# Fitting an antibody around a tyrosine on a CdiA nuclease domain

A tyrosine on a strand near the target's C-terminus stood out at this site, offering both an aromatic ring and backbone groups for hydrogen bonds. The target was a tRNA nuclease CdiA C-terminal domain-containing protein from Uliginosibacterium sp., possibly just one domain of it, and the binder was an antibody Fv. All structures and binding outcomes here were computed, and none was measured.

Target: MYDIKTVKGKNGVYQNIRESLKKGQPDRFIIDGDYGGLTRELLDSEIARLERNGRSPTEIIAILGDGSIIYWP

Starting design: VH: QVQLQQSGPELVRPGVSVKISCKGSGYTFTDYALHWVKQSHAKSLEWIGVFIPIIGKANYNQKFKGRATMTVDKSSSTAYMELARLTSEDSAIYYCARQPLEPKSGHVIDYWGQGTSVTVSS VL: DIVLTQSPASLAVSLGQRATISCRASESPNENGRNQYNWFQQKPGQPPKLLISATSKLGSGVPARFIGSGSGTDFSLNIHPVEEDDTAMYFCQQNHNFTFTFGGGTKLEIK

Modelled complex:
């Protein structure tokens, strides 16, 4: 199932996902980045940061600041 | 077992609004996104938008943005779509349809409501 | 926005023969498999029903005589052998993330 996170700062995607993965919780996420103005570019760079640090989410549904709703990868 | 039960036919005058309901049963309502689709008299299908109940967020086809409003009451597993400032061009059958949130289920509409007929006449 | 151009608009096919319906997308988005092409069948007086997903995957309870194929921007639905019960509208549909686009539809009649 999905872990649901609301993110508002530039590091919110990385921090929230890292903390969930460290706890062994679900590896699928819904990221509400609407209010915080999340972009696809920022989402991709934050996940790349997770991957460089040895953590990999399986699936993300992200709500971006422009209102679009996307899948990652 | 799975049902998306839509409200009954609507006959309305131009310039008013209509609000259509779609009640989901036989499945976990918050595991799905809900789409609204218009089918004109010429049978063409037109996407209105999507609502994701678990997070309360919507995305609209630009053509309907500002006229269509999608909402959900999670406690009753019921979705609503309100269309404002109706004209004769809005006379159509309106469907709700569900899409699994999880990608391994196909990323596709797997069930449609029965449709709600809206007739706009003077 | 992706435009789906479906052809023909109508098709009359003899019982037992092959029906071929084509769908062309205006572009093919470069996404990690999140762009899918689907086919829906709508019999008279009924809502649409999923027929084929992800280009070629049969929907639940759909007989194997329905064959979806395609790649890039060109997709097709083949029905062989055509049966009386296949009288319906057929729609191709594309989803990119949570955004949908429909083709104009093809009316199939059995002559």
């Amino acid at each position: 199932m999905y872990d649901i996170k609301t993110v508002k700062g530039k590091n919110g995607v990385y921090q929230n996902i890292r903390e969930s993965l460290k706890k062994g919780q679900p590896d699928r996420f819904i990221i509400d980045g609407d209010y915080g103005g999340l972009t696809r570019e920022l989402l991709d760079s934050e996940i790349a940061r997770l991957e460089r640090n040895g953590r990999s989410p399986t699936e993300i549904i992200a709500i971006l600041g422009d209102g679009s709703i996307i899948y990652w990868p | 077992q799975v049902q998306l039960q839509q409200s009954g036919p609507e006959l309305v005058r131009p310039g008013v609004s209509v609000k259509i309901s779609c009640k989901g049963s036989g499945y976990t309502f918050t595991d799905y996104a809900l789409h609204w689709v218009k089918q004109s008299h010429a049978k063409s299908l037109e996407w209105i938008g999507v609502f994701i109940p678990i997070i309360g967020k919507a995305n609209y086809n630009q053509k309907f943005k500002g006229r269509a409003t999608m909402t959900v009451d999670k406690s009753s597993s019921t979705a609503y779509m309100e269309l404002a400032r109706l004209t004769s061009e809005d006379s159509a059958i309106y469907y709700c349809a569900r899409q699994p949130l999880e990608p391994k289920s196909g990323h596709v509409i797997d069930y449609w409501g029965q449709g709600t007929s809206v007739t706009v006449s003077s | 926005d992706i435009v789906l151009t479906q052809s023909p608009a109508s098709l009359a096919v003899s019982l037992g023969q092959r029906a071929t319906i084509s769908c062309r997308a205006s572009e093919s988005p470069n996404e990690n498999g999140r762009n899918q092409y689907n086919w829906f069948q709508q019999k008279p007086g009924q809502p649409p029903k999923l027929l084929i997903s992800a280009t070629s995957k049969l929907g639940s309870g759909v007989p194997a005589r329905f064959i979806g194929s395609g790649s890039g921007t060109d997709f097709s639905l083949n029905i062989h052998p055509v049966e009386e019960d296949d009288t319906a509208m057929y729609f191709c549909q594309q989803n990119h993330n949570f955004t949908f686009t429909f083709g104009g539809g093809t009316k199939l009649e059995i002559k």

Binder residues carry VH or VL and are numbered sequentially along each chain, without an antibody numbering scheme; unprefixed residues belong to the target. CDR-H3, CDR-L1 and CDR-L3 surrounded that tyrosine, Tyr71, while CDR-H2 covered neighbouring isoleucines and reached Asp32 and Asp34.

## The Tyr71 surface and its flanks

The first candidate carried VH Leu101→Ile/VL Phe98→Val. The CDR-H3 leucine had touched Ile61 and hydrogen-bonded through its backbone to Tyr2 and Tyr71; the CDR-L3 phenylalanine had covered Ile61, Ile69 and Tyr71. Computed against the starting design, the pair was strongly negative for binding. No reliable complex emerged. Either altered branching or the missing ring could have spoiled the fit over Ile61.

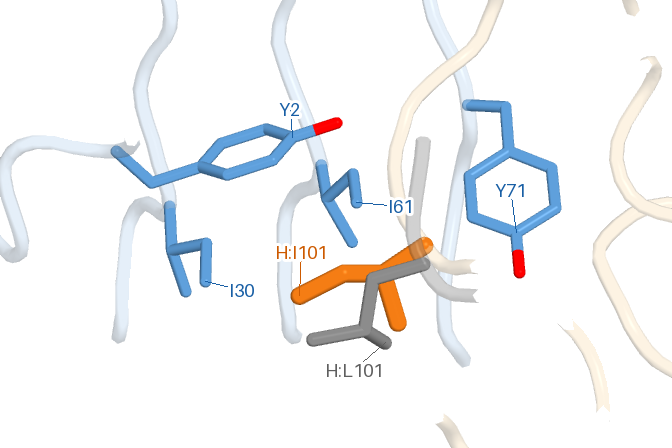
VH Leu101→Ile near Tyr2, Ile30, Ile61 and Tyr71, with the old side chain gray, the new one orange and target residues blue. In every panel, a dashed line is a polar contact in that particular model; a bond that most other predictions lack is treated as absent in the text.

Next came VH Ile55→Val/VL Asn32→Arg. The CDR-H2 isoleucine had rested on Ile30 and Ile63, and the CDR-L1 asparagine on Pro73. With these mutations, the binder was predicted to grip better, and both were kept. The valine retained those contacts and added Ile4, while the arginine lay along Arg40 and formed a salt bridge with Asp44. Either gain might have been responsible.

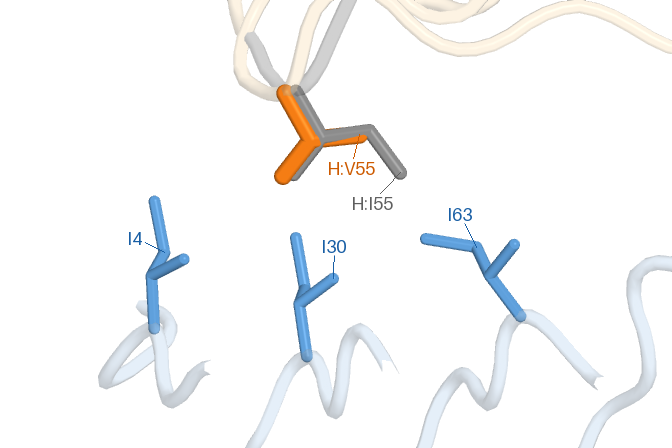
VH Ile55→Val beside Ile4, Ile30 and Ile63.

VH Pro100→Asn/VH Leu101→Asn replaced a proline that grazed Tyr71 and the leucine over Ile61. Predicted affinity declined steeply, and the binding mode became uncertain. Losing proline's rigidity may have loosened CDR-H3, and a polar amide is a poor partner for isoleucine.

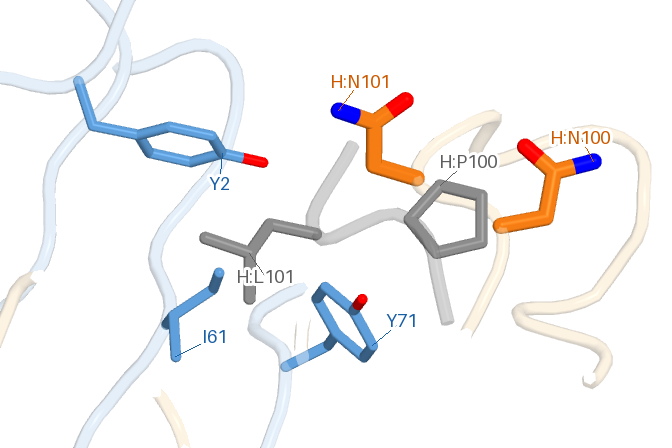
VH Pro100→Asn/VH Leu101→Asn overlaid on the earlier pose, with Tyr2, Ile61 and Tyr71.

## The edges of CDR-H3 and CDR-L1

VH Lys104→Leu changed a CDR-H3 residue with no lasting target contact. For modelled binding, it was harmful. The leucine only brushed Arg28, and the contacts did not explain the decline.

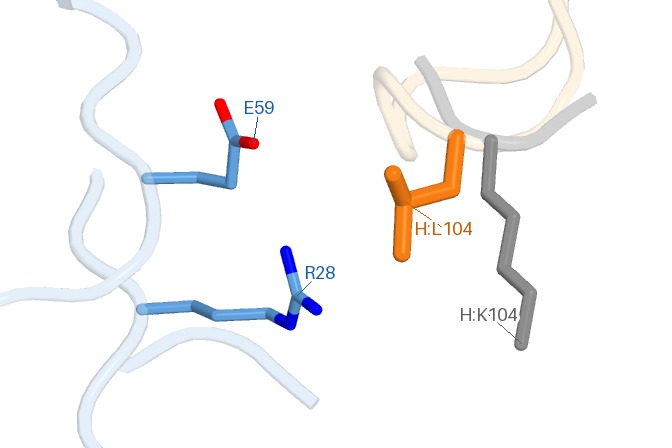
VH Lys104→Leu near Arg28 and Glu59.

In VL Asn30→Glu/VL Gly33→Met, the asparagine had lacked a steady partner and the glycine had skimmed Tyr71 and Pro73. This variant was predicted to bind much like the best design so far and was not kept. The glutamate found no partner and the methionine only grazed Pro73, suggesting that both stayed peripheral.

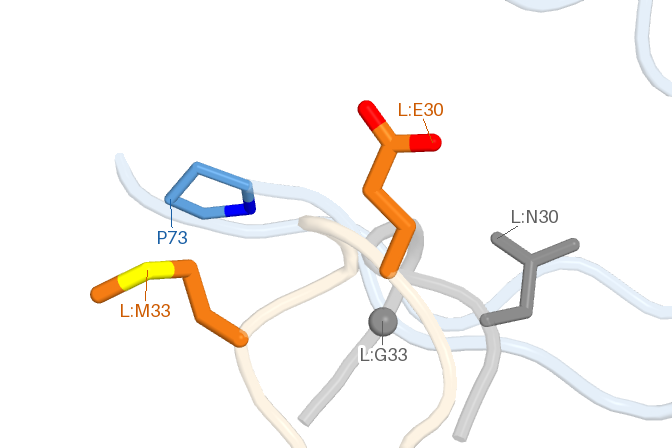
VL Asn30→Glu/VL Gly33→Met near Pro73, with the old binder overlaid on the new pose.

## The isoleucine patch and the strand beside it

VH Ile52→Val/VL Asn97→Val altered a CDR-H2 contact with Ile69 and a CDR-L3 asparagine that lay against Ile70 and Tyr71, hydrogen-bonding to the Tyr71 backbone. The computed outcome was strongly negative for binding, with no trustworthy pose. Valine's side chain cannot make that bond, though shortening VH Ile52 may also have mattered.

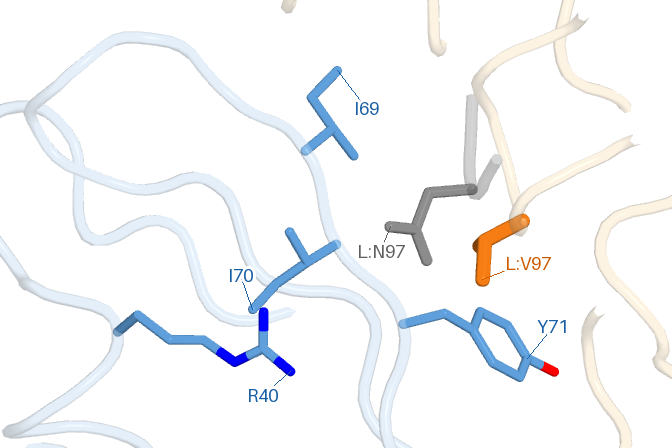
VL Asn97→Val beside Arg40, Ile69, Ile70 and Tyr71.

VH Ile54→Val trimmed a CDR-H2 side chain resting on Ile4. With it, the modelled grip was about the same, and isoleucine stayed. The valine touched Ile4 and Ile30 only lightly, so close packing here seemed to add little.

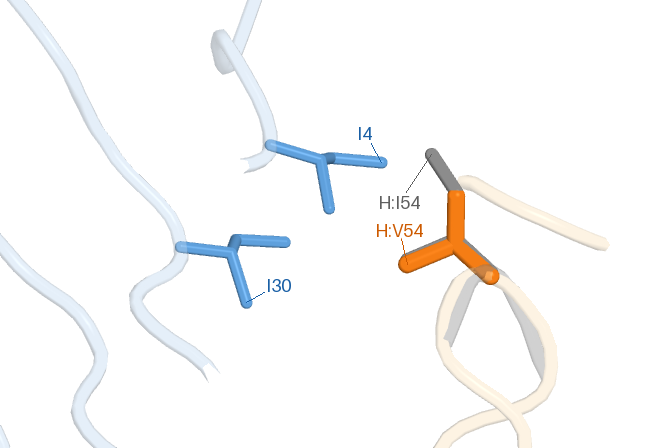
VH Ile54→Val next to Ile4 and Ile30.

VH Val55→Phe/VH His107→Tyr enlarged the valine among Ile4, Ile30 and Ile63 and the CDR-H3 histidine against Tyr71. For this variant, predicted affinity fell sharply. The complex could not be modelled with confidence; either larger side chain may have crowded its site.

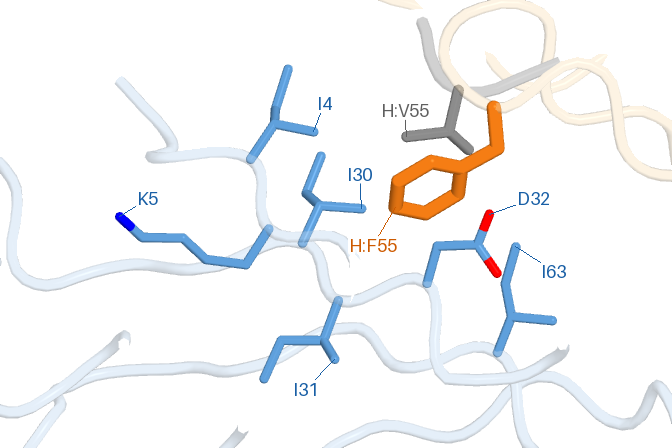
VH Val55→Phe near Ile4, Ile30, Asp32 and Ile63.

## CDR-H3 over Ile61 and Tyr71

VH Leu101→Val shortened the residue that covered Ile61 and bonded to Tyr2 and Tyr71. The mutation was predicted to harm binding. The backbone bond to Tyr71 survived, but the Tyr2 bond and Ile61 contact disappeared, and VL Phe98 also left Ile61. Together with the isoleucine and asparagine candidates, this suggested a need for leucine's particular shape: nonpolar, and branched farther from the backbone.

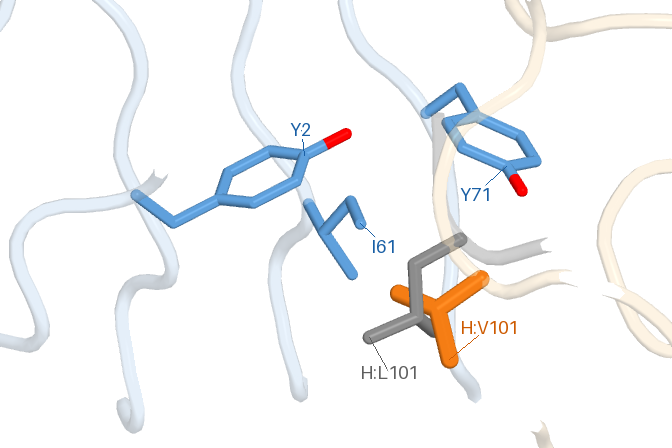
VH Leu101→Val with Tyr2, Ile61 and Tyr71.

VH Leu101 remained in the next candidate, VH His107→Phe/VL Lys57→Asn. The histidine had touched Tyr71, whereas the CDR-L2 lysine had no regular partner. This was a weaker predicted binder than the best design so far. The phenylalanine still met Tyr71 and the asparagine made no steady contact, but VH Leu101 lost its bond to Tyr71 and VH Pro103 its packing there. The larger ring may have shifted the loop, although it was not tested alone.

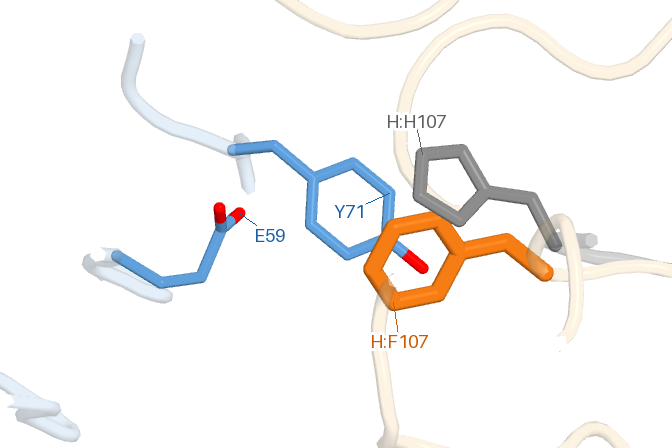
VH His107→Phe beside Glu59 and Tyr71.

## CDR-H2 from the aspartates to Ile69

In VH Lys57→Arg/VH Asn59→Asp, the lysine had formed salt bridges with Asp32 and Asp34 and touched Ile63, while the asparagine had rested on Ile69. The computed effect on binding was negative. Both replacements kept those contacts and the arginine added packing against Asp34, but VH Val55 left Ile63. A bulkier cation or a new charge beside nonpolar Ile69 could have been the cost.

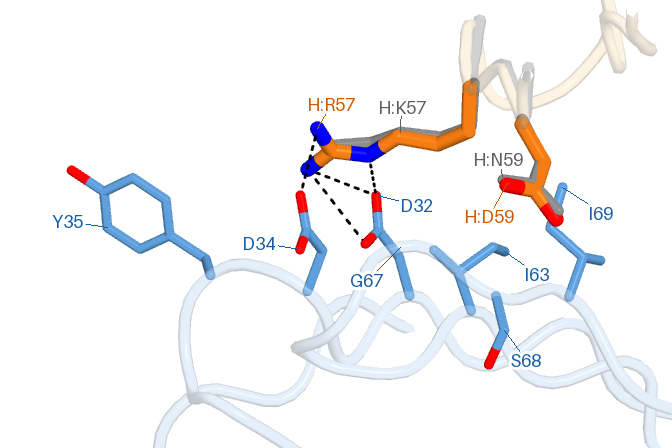
VH Lys57→Arg/VH Asn59→Asp near Asp32, Asp34, Ile63 and Ile69.

VH Asn59→Met/VL Phe98→His changed that same asparagine and the ring spanning Ile61, Ile69 and Tyr71. With this pair, the binder was expected to grip far worse, and its placement was unresolved. Histidine is smaller and more polar than phenylalanine and probably suited the isoleucines poorly, though methionine's share was unknown.

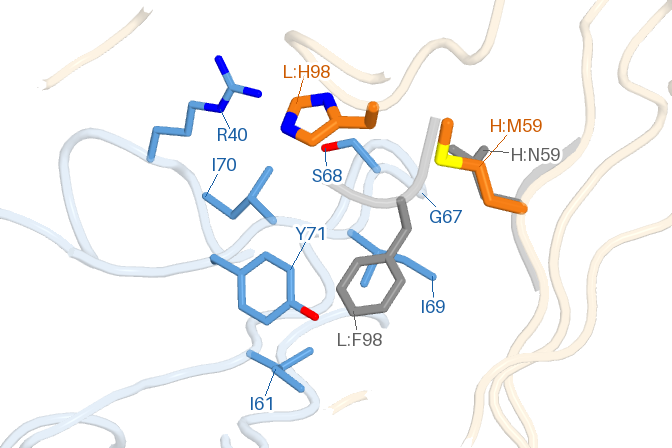
VH Asn59→Met/VL Phe98→His overlaid on the earlier pose, with Ile61, Ile69 and Tyr71.

## The VL loops along Ile70 and Tyr71

VL Arg34→Lys/VL Asn97→Ile replaced a CDR-L1 arginine that paired with Glu59 and leaned on Tyr71, plus the asparagine bonded to the Tyr71 backbone. Predicted affinity dropped greatly, leaving no dependable pose. Lysine lacks arginine's flat guanidinium group and isoleucine has no polar tip, so either could have weakened the hold on Tyr71.

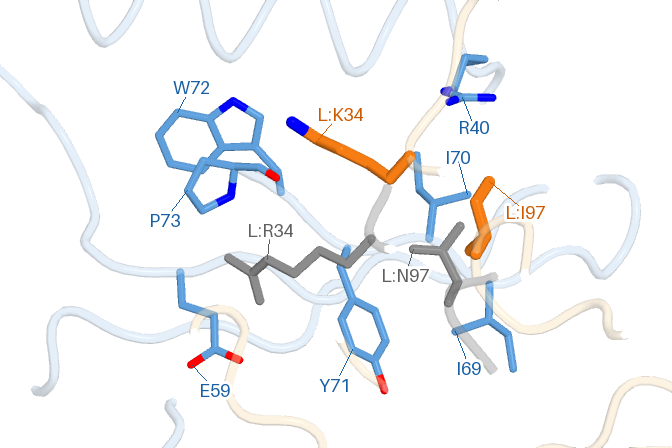
VL Arg34→Lys/VL Asn97→Ile near Glu59, Ile70 and Tyr71.

VL Arg32→Ala/VL Asn97→Met changed the arginine contacting Arg40 and Asp44, along with the same asparagine. For modelled binding, this was very harmful. The alanine made no steady contact, and the methionine touched Ile70 and Tyr71 without the hydrogen bond. VH Val55 lost Ile4, VH Leu101 its Tyr71 bond and VH Pro103 its Tyr71 packing. Removing polar anchors from VL may thus have unsettled VH too.

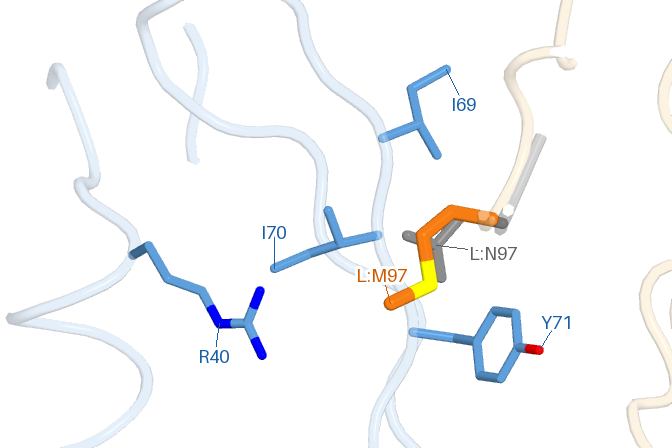
VL Asn97→Met beside Arg40, Ile69, Ile70 and Tyr71.

VL Asn97→Asp exchanged the amide at the Tyr71 backbone for a similarly sized carboxylate. The variant was a stronger predicted binder and became the best design so far. The aspartate kept the hydrogen bond and the packing on Ile70 and Tyr71; VH Asn59 gained Gly67, while VH Val55 lost Ile63. A carboxylate is a strong acceptor for a backbone NH, which could explain the gain.

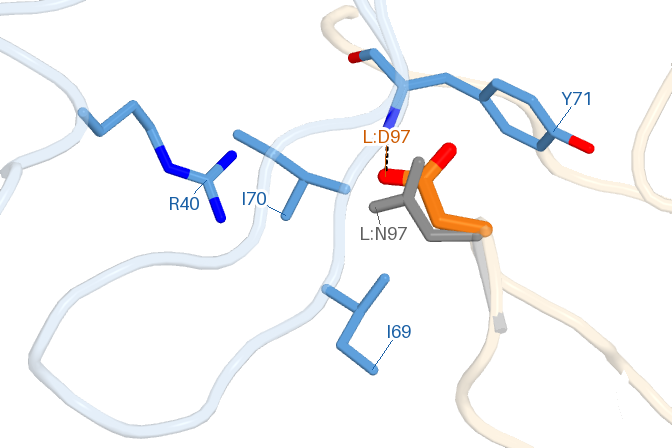
VL Asn97→Asp with Arg40, Ile69, Ile70 and Tyr71.

VL Gly33→Asp/VL Phe98→Leu altered the glycine near Tyr71 and Pro73 and the ring over Ile61, Ile69 and Tyr71. Computed against the best design so far, it was strongly negative for binding. The aspartate formed a salt bridge with Arg40, VH Val55 regained Ile63, and VH Lys104 no longer sat near the like-charged Arg28. However, the leucine missed Ile61, and the VH Leu101 bond and VH Pro103 packing at Tyr71 vanished. Central losses apparently outweighed peripheral gains.

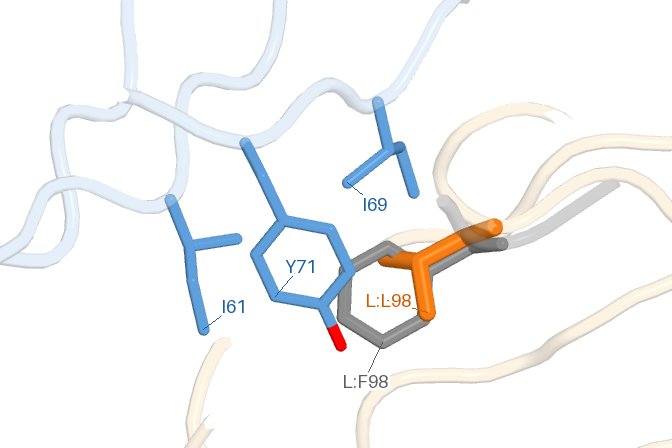
VL Phe98→Leu against Ile61, Ile69 and Tyr71.

VL Asp97→Pro replaced the carboxylate that lay by Ile70 and bonded to the Tyr71 backbone. With proline, the predicted grip was far worse. Packing on Tyr71 remained, but the bond and Ile70 contact were gone; VH Asn59 lost Gly67 and VH Val55 recovered Ile63. As with valine, isoleucine and methionine, the missing acceptor was a likely cause, and proline may also have strained the loop.

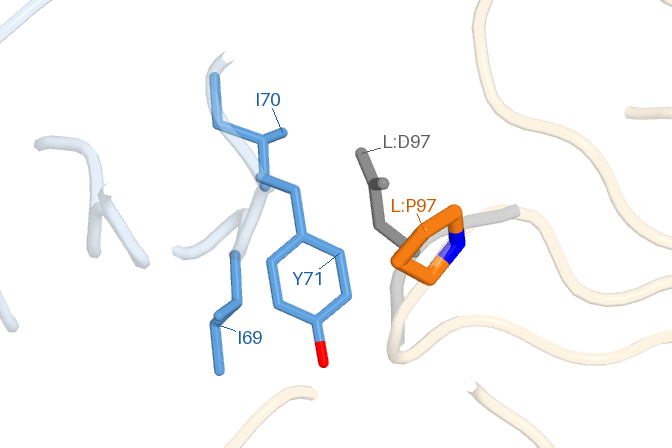
VL Asp97→Pro beside Ile69, Ile70 and Tyr71.

## CDR-H2 at Ile69, with CDR-L2

VH Ile52→Leu/VL Lys57→Asn changed the isoleucine on Ile69 and the lysine without a steady partner. For this variant, predicted affinity improved, and both mutations were kept. The leucine still covered Ile69, VH Ile54 gained Ile30, and VH Lys104 was no longer close to Arg28. The asparagine again found no partner. Leucine may have seated CDR-H2 better, but an indirect benefit from removing the VL charge remained possible.

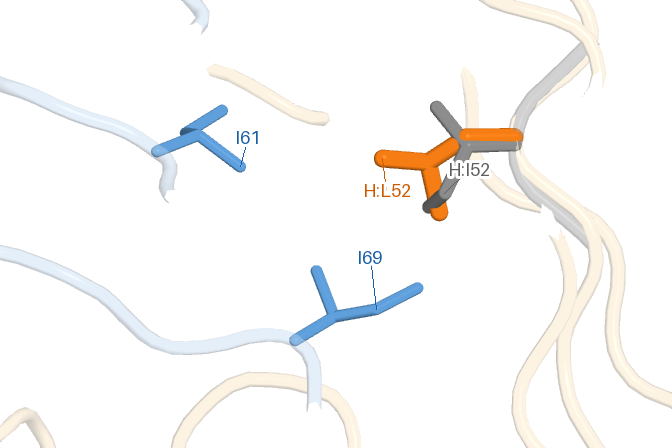
VH Ile52→Leu next to Ile61 and Ile69.

## What the target wants from a binder

The best design overall carried VH Ile52→Leu/VH Ile55→Val/VL Asn32→Arg/VL Lys57→Asn/VL Asn97→Asp. It was predicted to bind far better than the starting design, with a confidently modelled interface.

Final design: VH: QVQLQQSGPELVRPGVSVKISCKGSGYTFTDYALHWVKQSHAKSLEWIGVFLPIVGKANYNQKFKGRATMTVDKSSSTAYMELARLTSEDSAIYYCARQPLEPKSGHVIDYWGQGTSVTVSS VL: DIVLTQSPASLAVSLGQRATISCRASESPNERGRNQYNWFQQKPGQPPKLLISATSNLGSGVPARFIGSGSGTDFSLNIHPVEEDDTAMYFCQQNHDFTFTFGGGTKLEIK

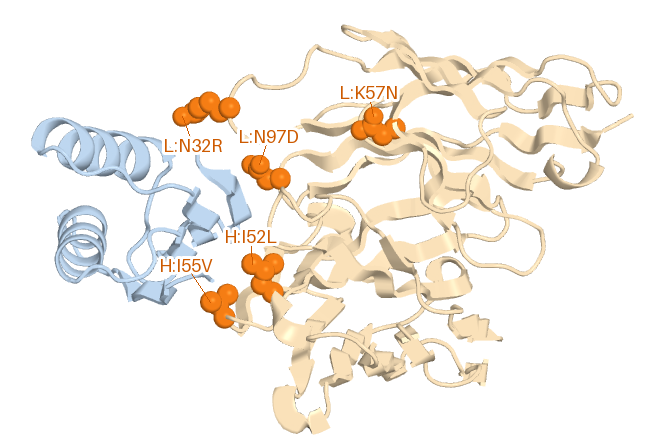
The whole final complex, with the target pale blue, the binder pale orange and side chains that differ from the start shown as orange spheres.

The predictions favored a short hydrogen-bond acceptor at VL 97, facing the Tyr71 backbone, with aspartate ahead of asparagine. Beside it, they favored VL Phe98 across Ile61, Ile69 and Tyr71, and VH Leu101 on Ile61, although that leucine's backbone bonds were absent from the final model. The evidence for VL Phe98 came only from paired mutations.

Over the isoleucine patch, the models favored moderately sized aliphatic residues: leucine at VH 52, isoleucine or valine at VH 54, and valine at VH 55. Around the rim, the preferred design placed VH Lys57 against Asp32 and Asp34, VL Arg32 against Asp44 despite nearby Arg40, and VL Arg34 on Tyr71, with neutral VH Asn59 by Gly67 and Ile69.

The predictions argued against nonpolar residues at VL 97, shorter or beta-branched ones at VH 101, and leucine at VH 104. Less directly, they discouraged larger rings at VH 55 or VH 107 and giving up the phenyl ring at VL 98, even alongside a new salt bridge at the edge.